The surface this nanobody covers on its target, an HTH arsR-type domain-containing protein, is almost entirely helical. It mixes greasy side chains with charged and polar ones, so both shape and hydrogen bonding may matter. All structures and outcomes here are computed rather than measured, so they tell us only what a model expects of binding.

The target: MPDPSPEQPLYEIKANLFKALAHPARIRVLEILSTNGEPTAVSELLTATELEPTLLSQHLGVLKRHHVVTGNRTGNAVFYELAHPKISDLLVIARTFLIDTLGAQREQFDAISSLPPVTPR

The starting nanobody: QVQLVESGGGLVQPGGSLRLSCAASGFTSPILATNWYRQVPGQGLEWVTSILSSGTTLYADSVKGRFTVSRDNPKSTVSLQMNSLKPEDTGVYYCMAFDNANLGVPHWGQGTQVTVSS

Predicted structure:
Amino acid sequence: MPDPSPEQPLYEIKANLFKALAHPARIRVLEILSTNGEPTAVSELLTATELEPTLLSQHLGVLKRHHVVTGNRTGNAVFYELAHPKISDLLVIARTFLIDTLGAQREQFDAISSLPPVTPR
Amino acid sequence: QVQLVESGGGLVQPGGSLRLSCAASGFTSPILATNWYRQVPGQGLEWVTSILSSGTTLYADSVKGRFTVSRDNPKSTVSLQMNSLKPEDTGVYYCMAFDNANLGVPHWGQGTQVTVSS
């Protein structure tokens, strides 16, 4: 949401936040930033995501425009970090939700076999 | 190799207390969440509580006020203090944790039995 109006309903603002998150590459970037816990150079993001530089730049732009990440130049490098630690919490809660719901429907969900068996042993 | 080992289960009378521990080892990146689940015989897994790397704790309604989850980062352990135990708390308690390594695959312990009966 580049320019939210002060009268825009919160549910619209929340929807735009989720649209900014709704891309596998952007989720992957946020997971890397969350794991590192400190500003991360664009060169490291390129290596970790294996994205083309132009494409990574576009995704970082979306995240920055929606205030999900902040970018800063230090010397000849650009560094990114989560704009707020609650972004990490949001992703972690989403993963916990998916583990709960996908695990409960494991027998109907043959394409995801990385989850452990529901029955112990 | 990533391992989670639960301990502290046992037999206890209604109204009693137990403290479960989950010891984590082998993670190559920070643990993002540690979760407790329980399996009642003949039913699926039920989420009980979570503690996130931020320190945020979440509880199922059925255990709020009775259970407390906490983390000891230097020891890489998460504890679940269970007070005012009821027969419906009986089950096998599993610890589950994940990080961002290994495609985000969750890791599970082998479980520890909690039995609440008179």

Residues are numbered sequentially along each chain, without an antibody numbering scheme. Every change is in the binder, and each mutant is made from the best design so far and compared with it. At first that is the starting nanobody, which the model cannot place on the target with confidence.

What happens on changing Ser54 to His and Leu58 to Asn in CDR2, with Asn100 to Lys and Val105 to Thr in CDR3? The mutant is a poorer predicted binder. Two hydrophobic side chains turn polar and a positive charge appears, but neither design has a reliable pose, so contacts cannot explain the loss.

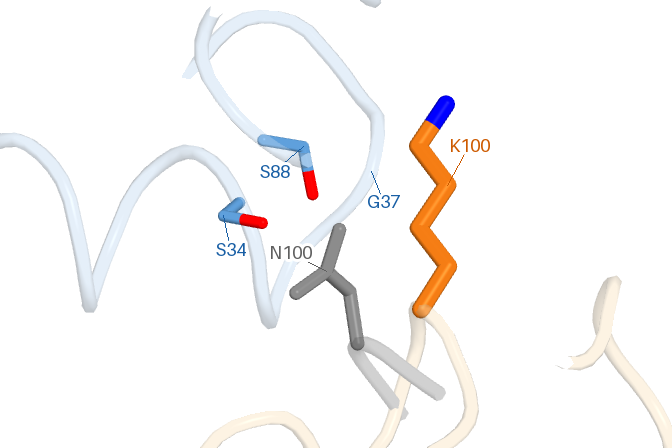
Asn100 to Lys near target Ser34, Gly37 and Ser88, with the old binder laid onto the new pose; close-ups show old side chains in gray, new ones in orange and target residues in blue. Each close-up shows one of several predicted models, with close polar atoms joined by dashes; the text counts only contacts that most of the models share.

How does the starting design respond to Asn35 to Asp in CDR1, Leu58 to Ile in CDR2, and Gly104 to Tyr and Val105 to Tyr in CDR3? The result is a predicted loss. Tyrosines offer broad rings for packing, but this mutant settles into no definite position, and the four effects cannot be separated.

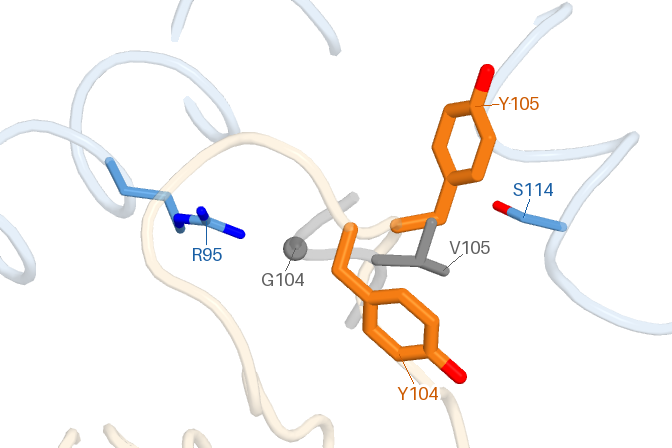
Gly104 to Tyr and Val105 to Tyr, with target Arg95 and Ser114.

What about Ser29 to Ala and Leu32 to Ile in CDR1, Ser54 to Gln in CDR2, and Gly104 to Ala in CDR3? Predicted binding falls. These modest changes remove a hydroxyl, move a branch, lengthen a polar side chain and restrict the backbone. The placement stays uncertain, leaving the cause unknown.

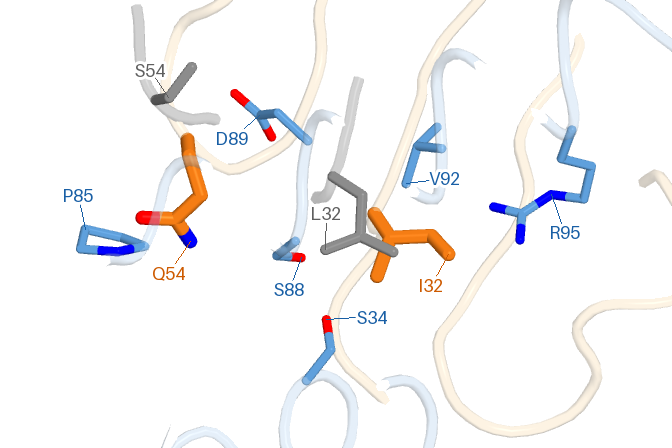
Ser54 to Gln and Leu32 to Ile, with target residues including Ser88, Asp89 and Val92.

What follows from two conservative changes, Leu52 to Ile in CDR2 and Phe98 to Tyr in CDR3? They bring a predicted loss. Isoleucine branches closer to the backbone and tyrosine adds a polar tip to the ring, but there is no trustworthy interface in which to judge either.

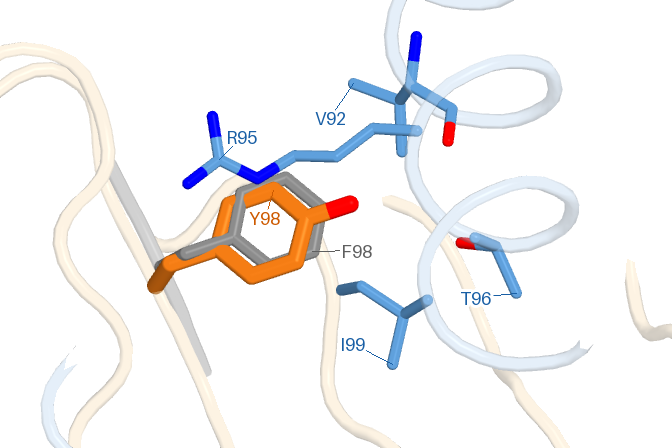
Phe98 to Tyr, with target Val92, Arg95, Thr96 and Ile99.

Suppose Phe98 to Tyr comes with Gly104 to Met, Val105 to Asp and Pro106 to His, all in CDR3? This is a poorer predicted binder, still without a dependable pose. Both mutants carrying Tyr98 fall behind, though neither tests it alone.

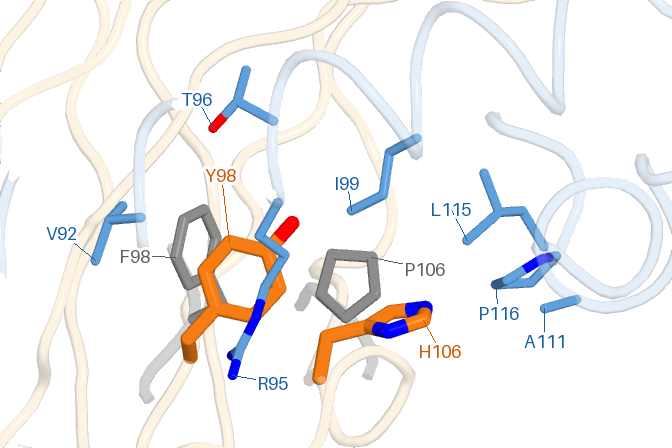
Phe98 to Tyr and Pro106 to His, with target residues including Val92, Arg95, Ile99 and Leu115.

What does Pro106 to Val do by itself in CDR3? It gives a predicted loss. Opening the proline ring frees the backbone while keeping a small hydrophobic side chain, yet the model remains unsure where the binder sits.

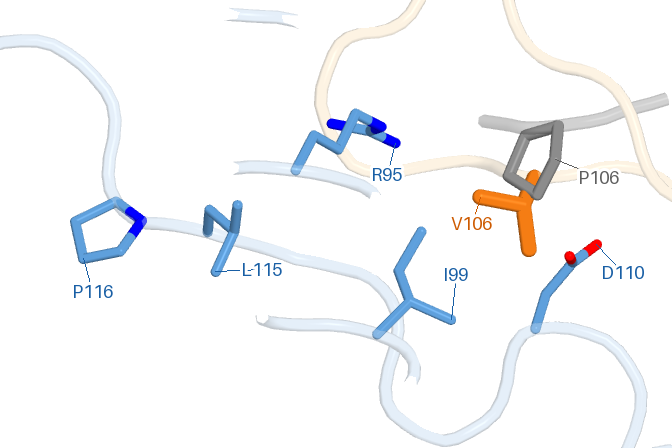
Pro106 to Val, with target residues including Arg95, Ile99 and Leu115.

How does Ser29 to Arg fare in CDR1? The mutant is a poorer predicted binder than the start. Arginine adds reach and positive charge, but no partner for it can be identified with confidence.

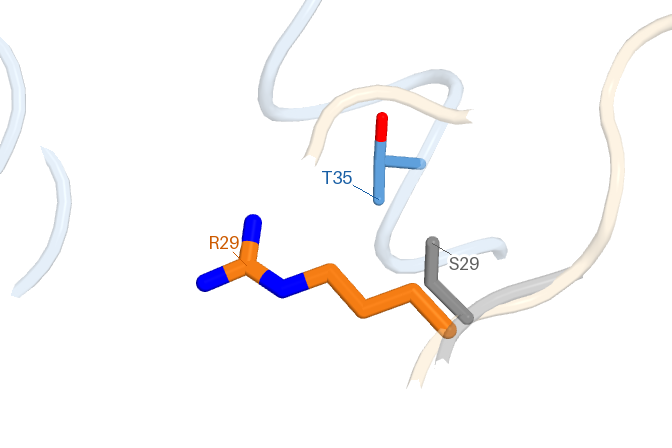
Ser29 to Arg, with target Thr35.

And Val105 to Pro, alone in CDR3? The model predicts a loss. Proline restricts the loop and removes a backbone hydrogen-bond donor; with the pose unresolved, we cannot tell whether either matters.

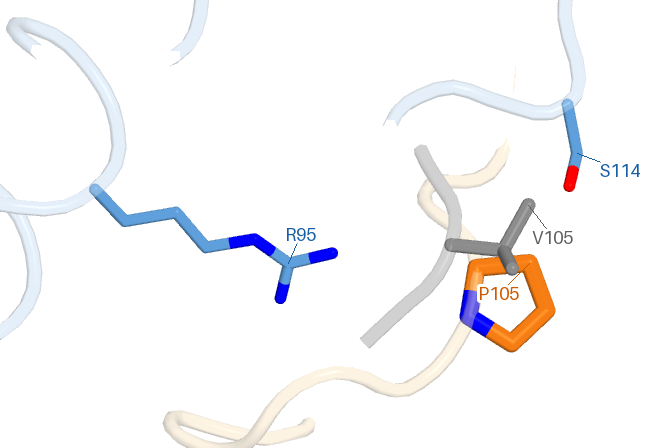
Val105 to Pro, with target Arg95 and Ser114.

What comes of Phe98 to Ile and Asp99 to Glu, neighbors in CDR3? Together they make a poorer predicted binder. An aromatic ring gives way to a smaller branched group and an acid grows by one carbon, with no credible contacts to account for the result.

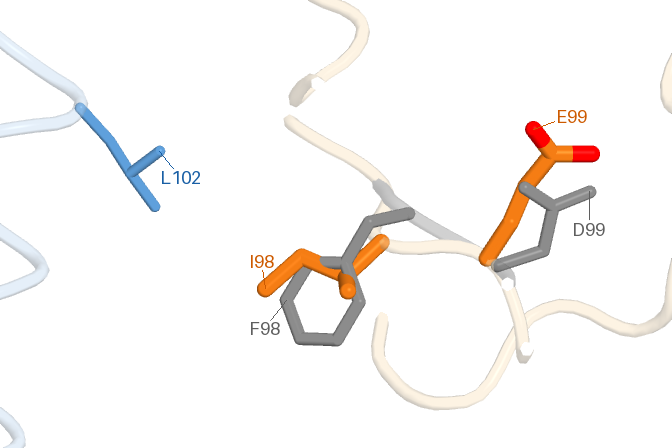
Phe98 to Ile and Asp99 to Glu near target Leu102, with the old binder laid onto the new pose.

What is the effect of Asn100 to Ala in CDR3? It is a predicted loss. The side chain can no longer form hydrogen bonds, though the uncertain placement hides whether it made any. The starting nanobody remains the best design so far.

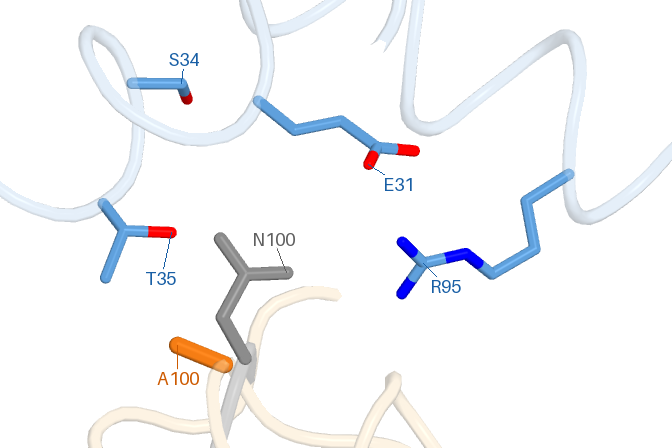
Asn100 to Ala, with target Glu31, Ser34, Thr35 and Arg95.

What happens when Ser53 to Arg in CDR2 joins Asn102 to Gly, Val105 to Pro and Pro106 to Val in CDR3? There is a large predicted gain, and all four changes are carried forward. Where no pose could be trusted before, the binder's Gly102 now makes a backbone hydrogen bond to the target's Arg95. The other contacts are faint: Arg53 grazes target Gly37, Pro105 brushes target Arg95, and Val106 lightly meets target Arg95 and Ile99.

With so little side-chain contact, a plausible reading is that CDR3 takes a shape that presents its backbone to the target's arginine. No single change can claim the gain. Pro105 and Val106 were each a predicted loss alone, so their effects may depend on the changes around them.

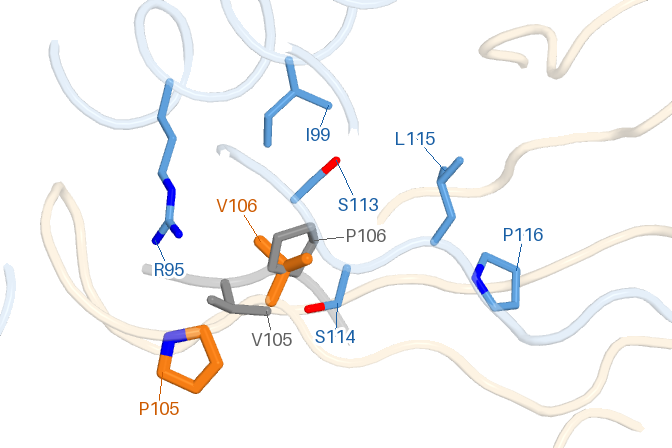
Pro106 to Val and Val105 to Pro, with target residues including Arg95, Ile99 and Leu115.

On this new background, what do Ala33 to Val in CDR1 and Gly104 to Glu in CDR3 do? They yield a poorer predicted binder. Val33 packs against target Val92, which alanine only grazed, and Glu104 keeps the backbone hydrogen bond that glycine made to target Arg95. Elsewhere, the binder's Ala101 gains contact with target Leu91, while its Leu103 leaves target Arg28. The loop may have rearranged at a cost that outweighs the added packing, but either change could be responsible.

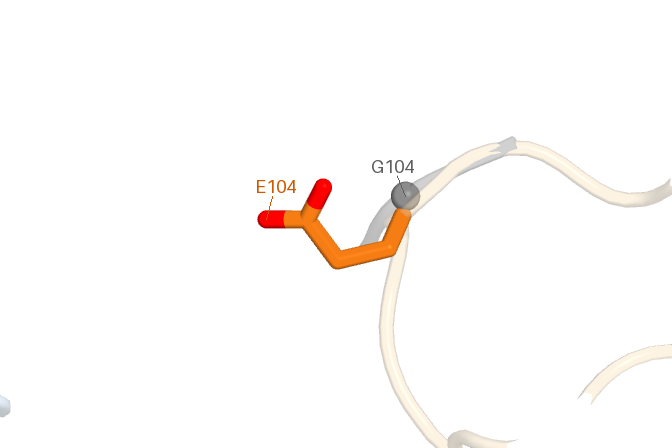
Gly104 to Glu, with no target residue near enough to be drawn.

How much does one hydroxyl matter, as in Ala101 to Ser in CDR3? Enough for a predicted loss. Alanine packs against target Glu31 and makes a backbone hydrogen bond to target Thr35; serine does neither and rests on target Leu91 instead. The binder's Asn100 also loses its packing on target Thr35, although Leu52 gains contact with target Val92. A small nonpolar side chain seems to seat the loop better against the helix bearing Glu31 and Thr35.

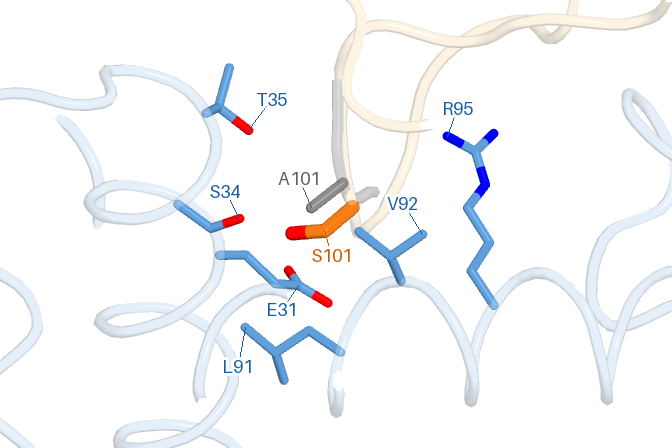
Ala101 to Ser, with target residues including Glu31, Thr35 and Leu91.

What of Gly102 to Lys in CDR3? The predicted loss is large. Glycine's backbone bonds to target Arg95, whereas with lysine the model can no longer place the binder reliably. The loop may need glycine's flexibility or its lack of bulk, and a positive charge close to the target's arginine could add to the cost.

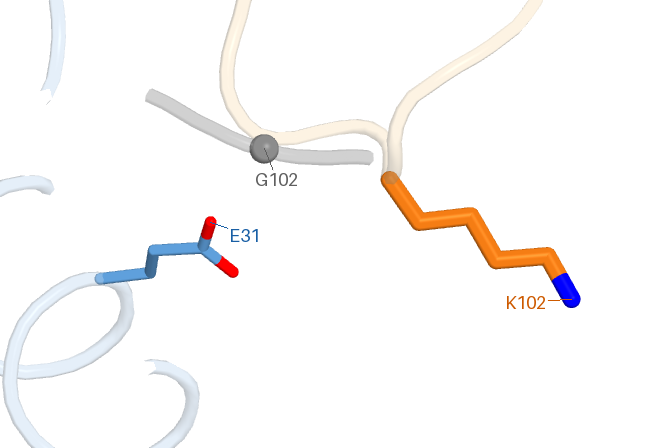
Gly102 to Lys, with target Glu31.

What does Ser29 to Arg in CDR1 do when made on the best design so far? This time it is a predicted gain, and it is kept. Serine has no lasting contact with the target, while arginine packs against target Thr35, probably helped by its long side chain. The same change was a predicted loss in the starting nanobody, which suggests that the extra reach pays only once the rest of the binder is in place.

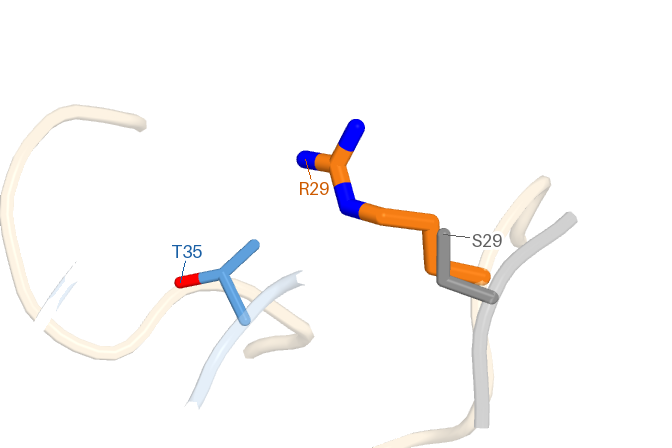
Ser29 to Arg, with target Thr35.

How do Asn100 to Asp and Leu103 to Glu, two new acids in CDR3, affect the design? The mutant is a better predicted binder, and both changes are carried forward. The binder's Asp100 retains asparagine's packing on target Thr35 and its backbone hydrogen bond to target Arg95, and adds a hydrogen bond to Thr35. Glu103 gives up leucine's packing on target Arg28 and only skims target Arg95.

A carboxylate is a good acceptor for a threonine hydroxyl, and negative charge may suit a patch with two arginines. However, the changes arrive together and the pose shifts, so the gain cannot be assigned to either.

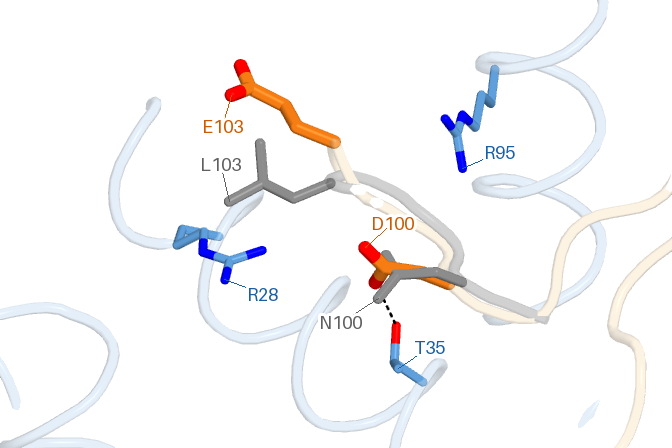
Asn100 to Asp and Leu103 to Glu, with target Arg28, Thr35 and Arg95.

What happens with Gly102 to Asn, which restores the original CDR3 residue? A predicted loss follows. Asparagine keeps the backbone hydrogen bond to target Arg95 and adds packing on target Glu31, but the binder shifts position. Since neutral asparagine and charged lysine both fall short of glycine, the likelier common cause is crowding or a restricted backbone.

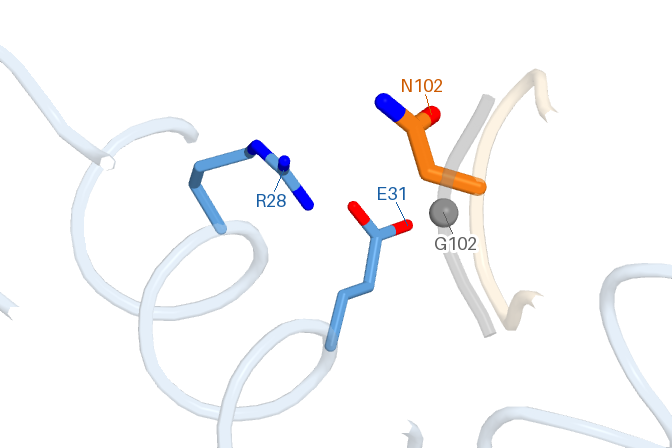
Gly102 to Asn, with target Arg28 and Glu31.

The best design overall therefore carries Arg29, Arg53, Asp100, Gly102, Glu103, Pro105 and Val106. It is a far better predicted binder than the start, and its interface is modelled with confidence.

Its sequence: QVQLVESGGGLVQPGGSLRLSCAASGFTRPILATNWYRQVPGQGLEWVTSILRSGTTLYADSVKGRFTVSRDNPKSTVSLQMNSLKPEDTGVYYCMAFDDAGEGPVHWGQGTQVTVSS

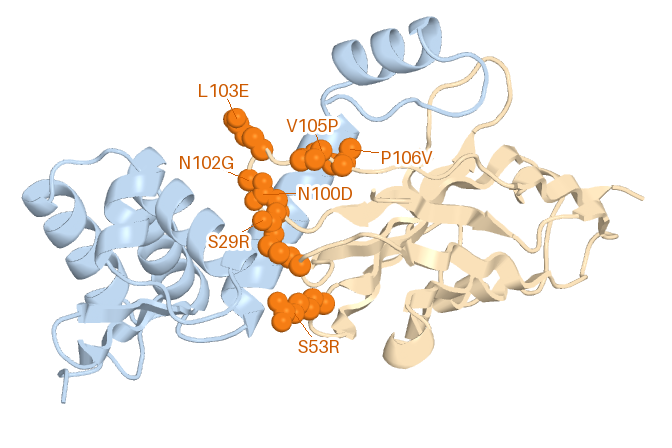
The whole final complex, with the target in pale blue, the binder in pale orange and side chains that differ from the start as orange spheres.

The predictions favor a CDR3 that offers its backbone to target Arg95, through binder positions 100, 102 and 104. Glycine is preferred at 102, and 104 remains glycine too. Around target Glu31 and Thr35, they favor small, nonpolar Ala101 and the long reach of Arg29. Binder Asp100 supplies a hydrogen bond to target Thr35, though its benefit is seen only together with Glu103, just as that of Pro105 and Val106 is seen only with Arg53 and Gly102.

The rest of the modelled interface rests on unchanged residues, whose roles are read from the structure rather than from single changes. Hydrophobic side chains cover the target's greasy patch: binder Leu32 and Phe98 on Val92, Leu52 and Leu58 on Ile93, and Met96 on Ile99. Hydroxyls meet the target's acids, with binder Ser54 and Thr56 bonding to Asp89 and framework Tyr37 to the target's own Asp100.

The predictions argue against lysine or asparagine at binder position 102, serine at 101, and Val33 paired with Glu104. Each can cost more than it offers, and added packing is a poor trade when it comes with CDR3 moving from its seat against target Thr35 and Arg95.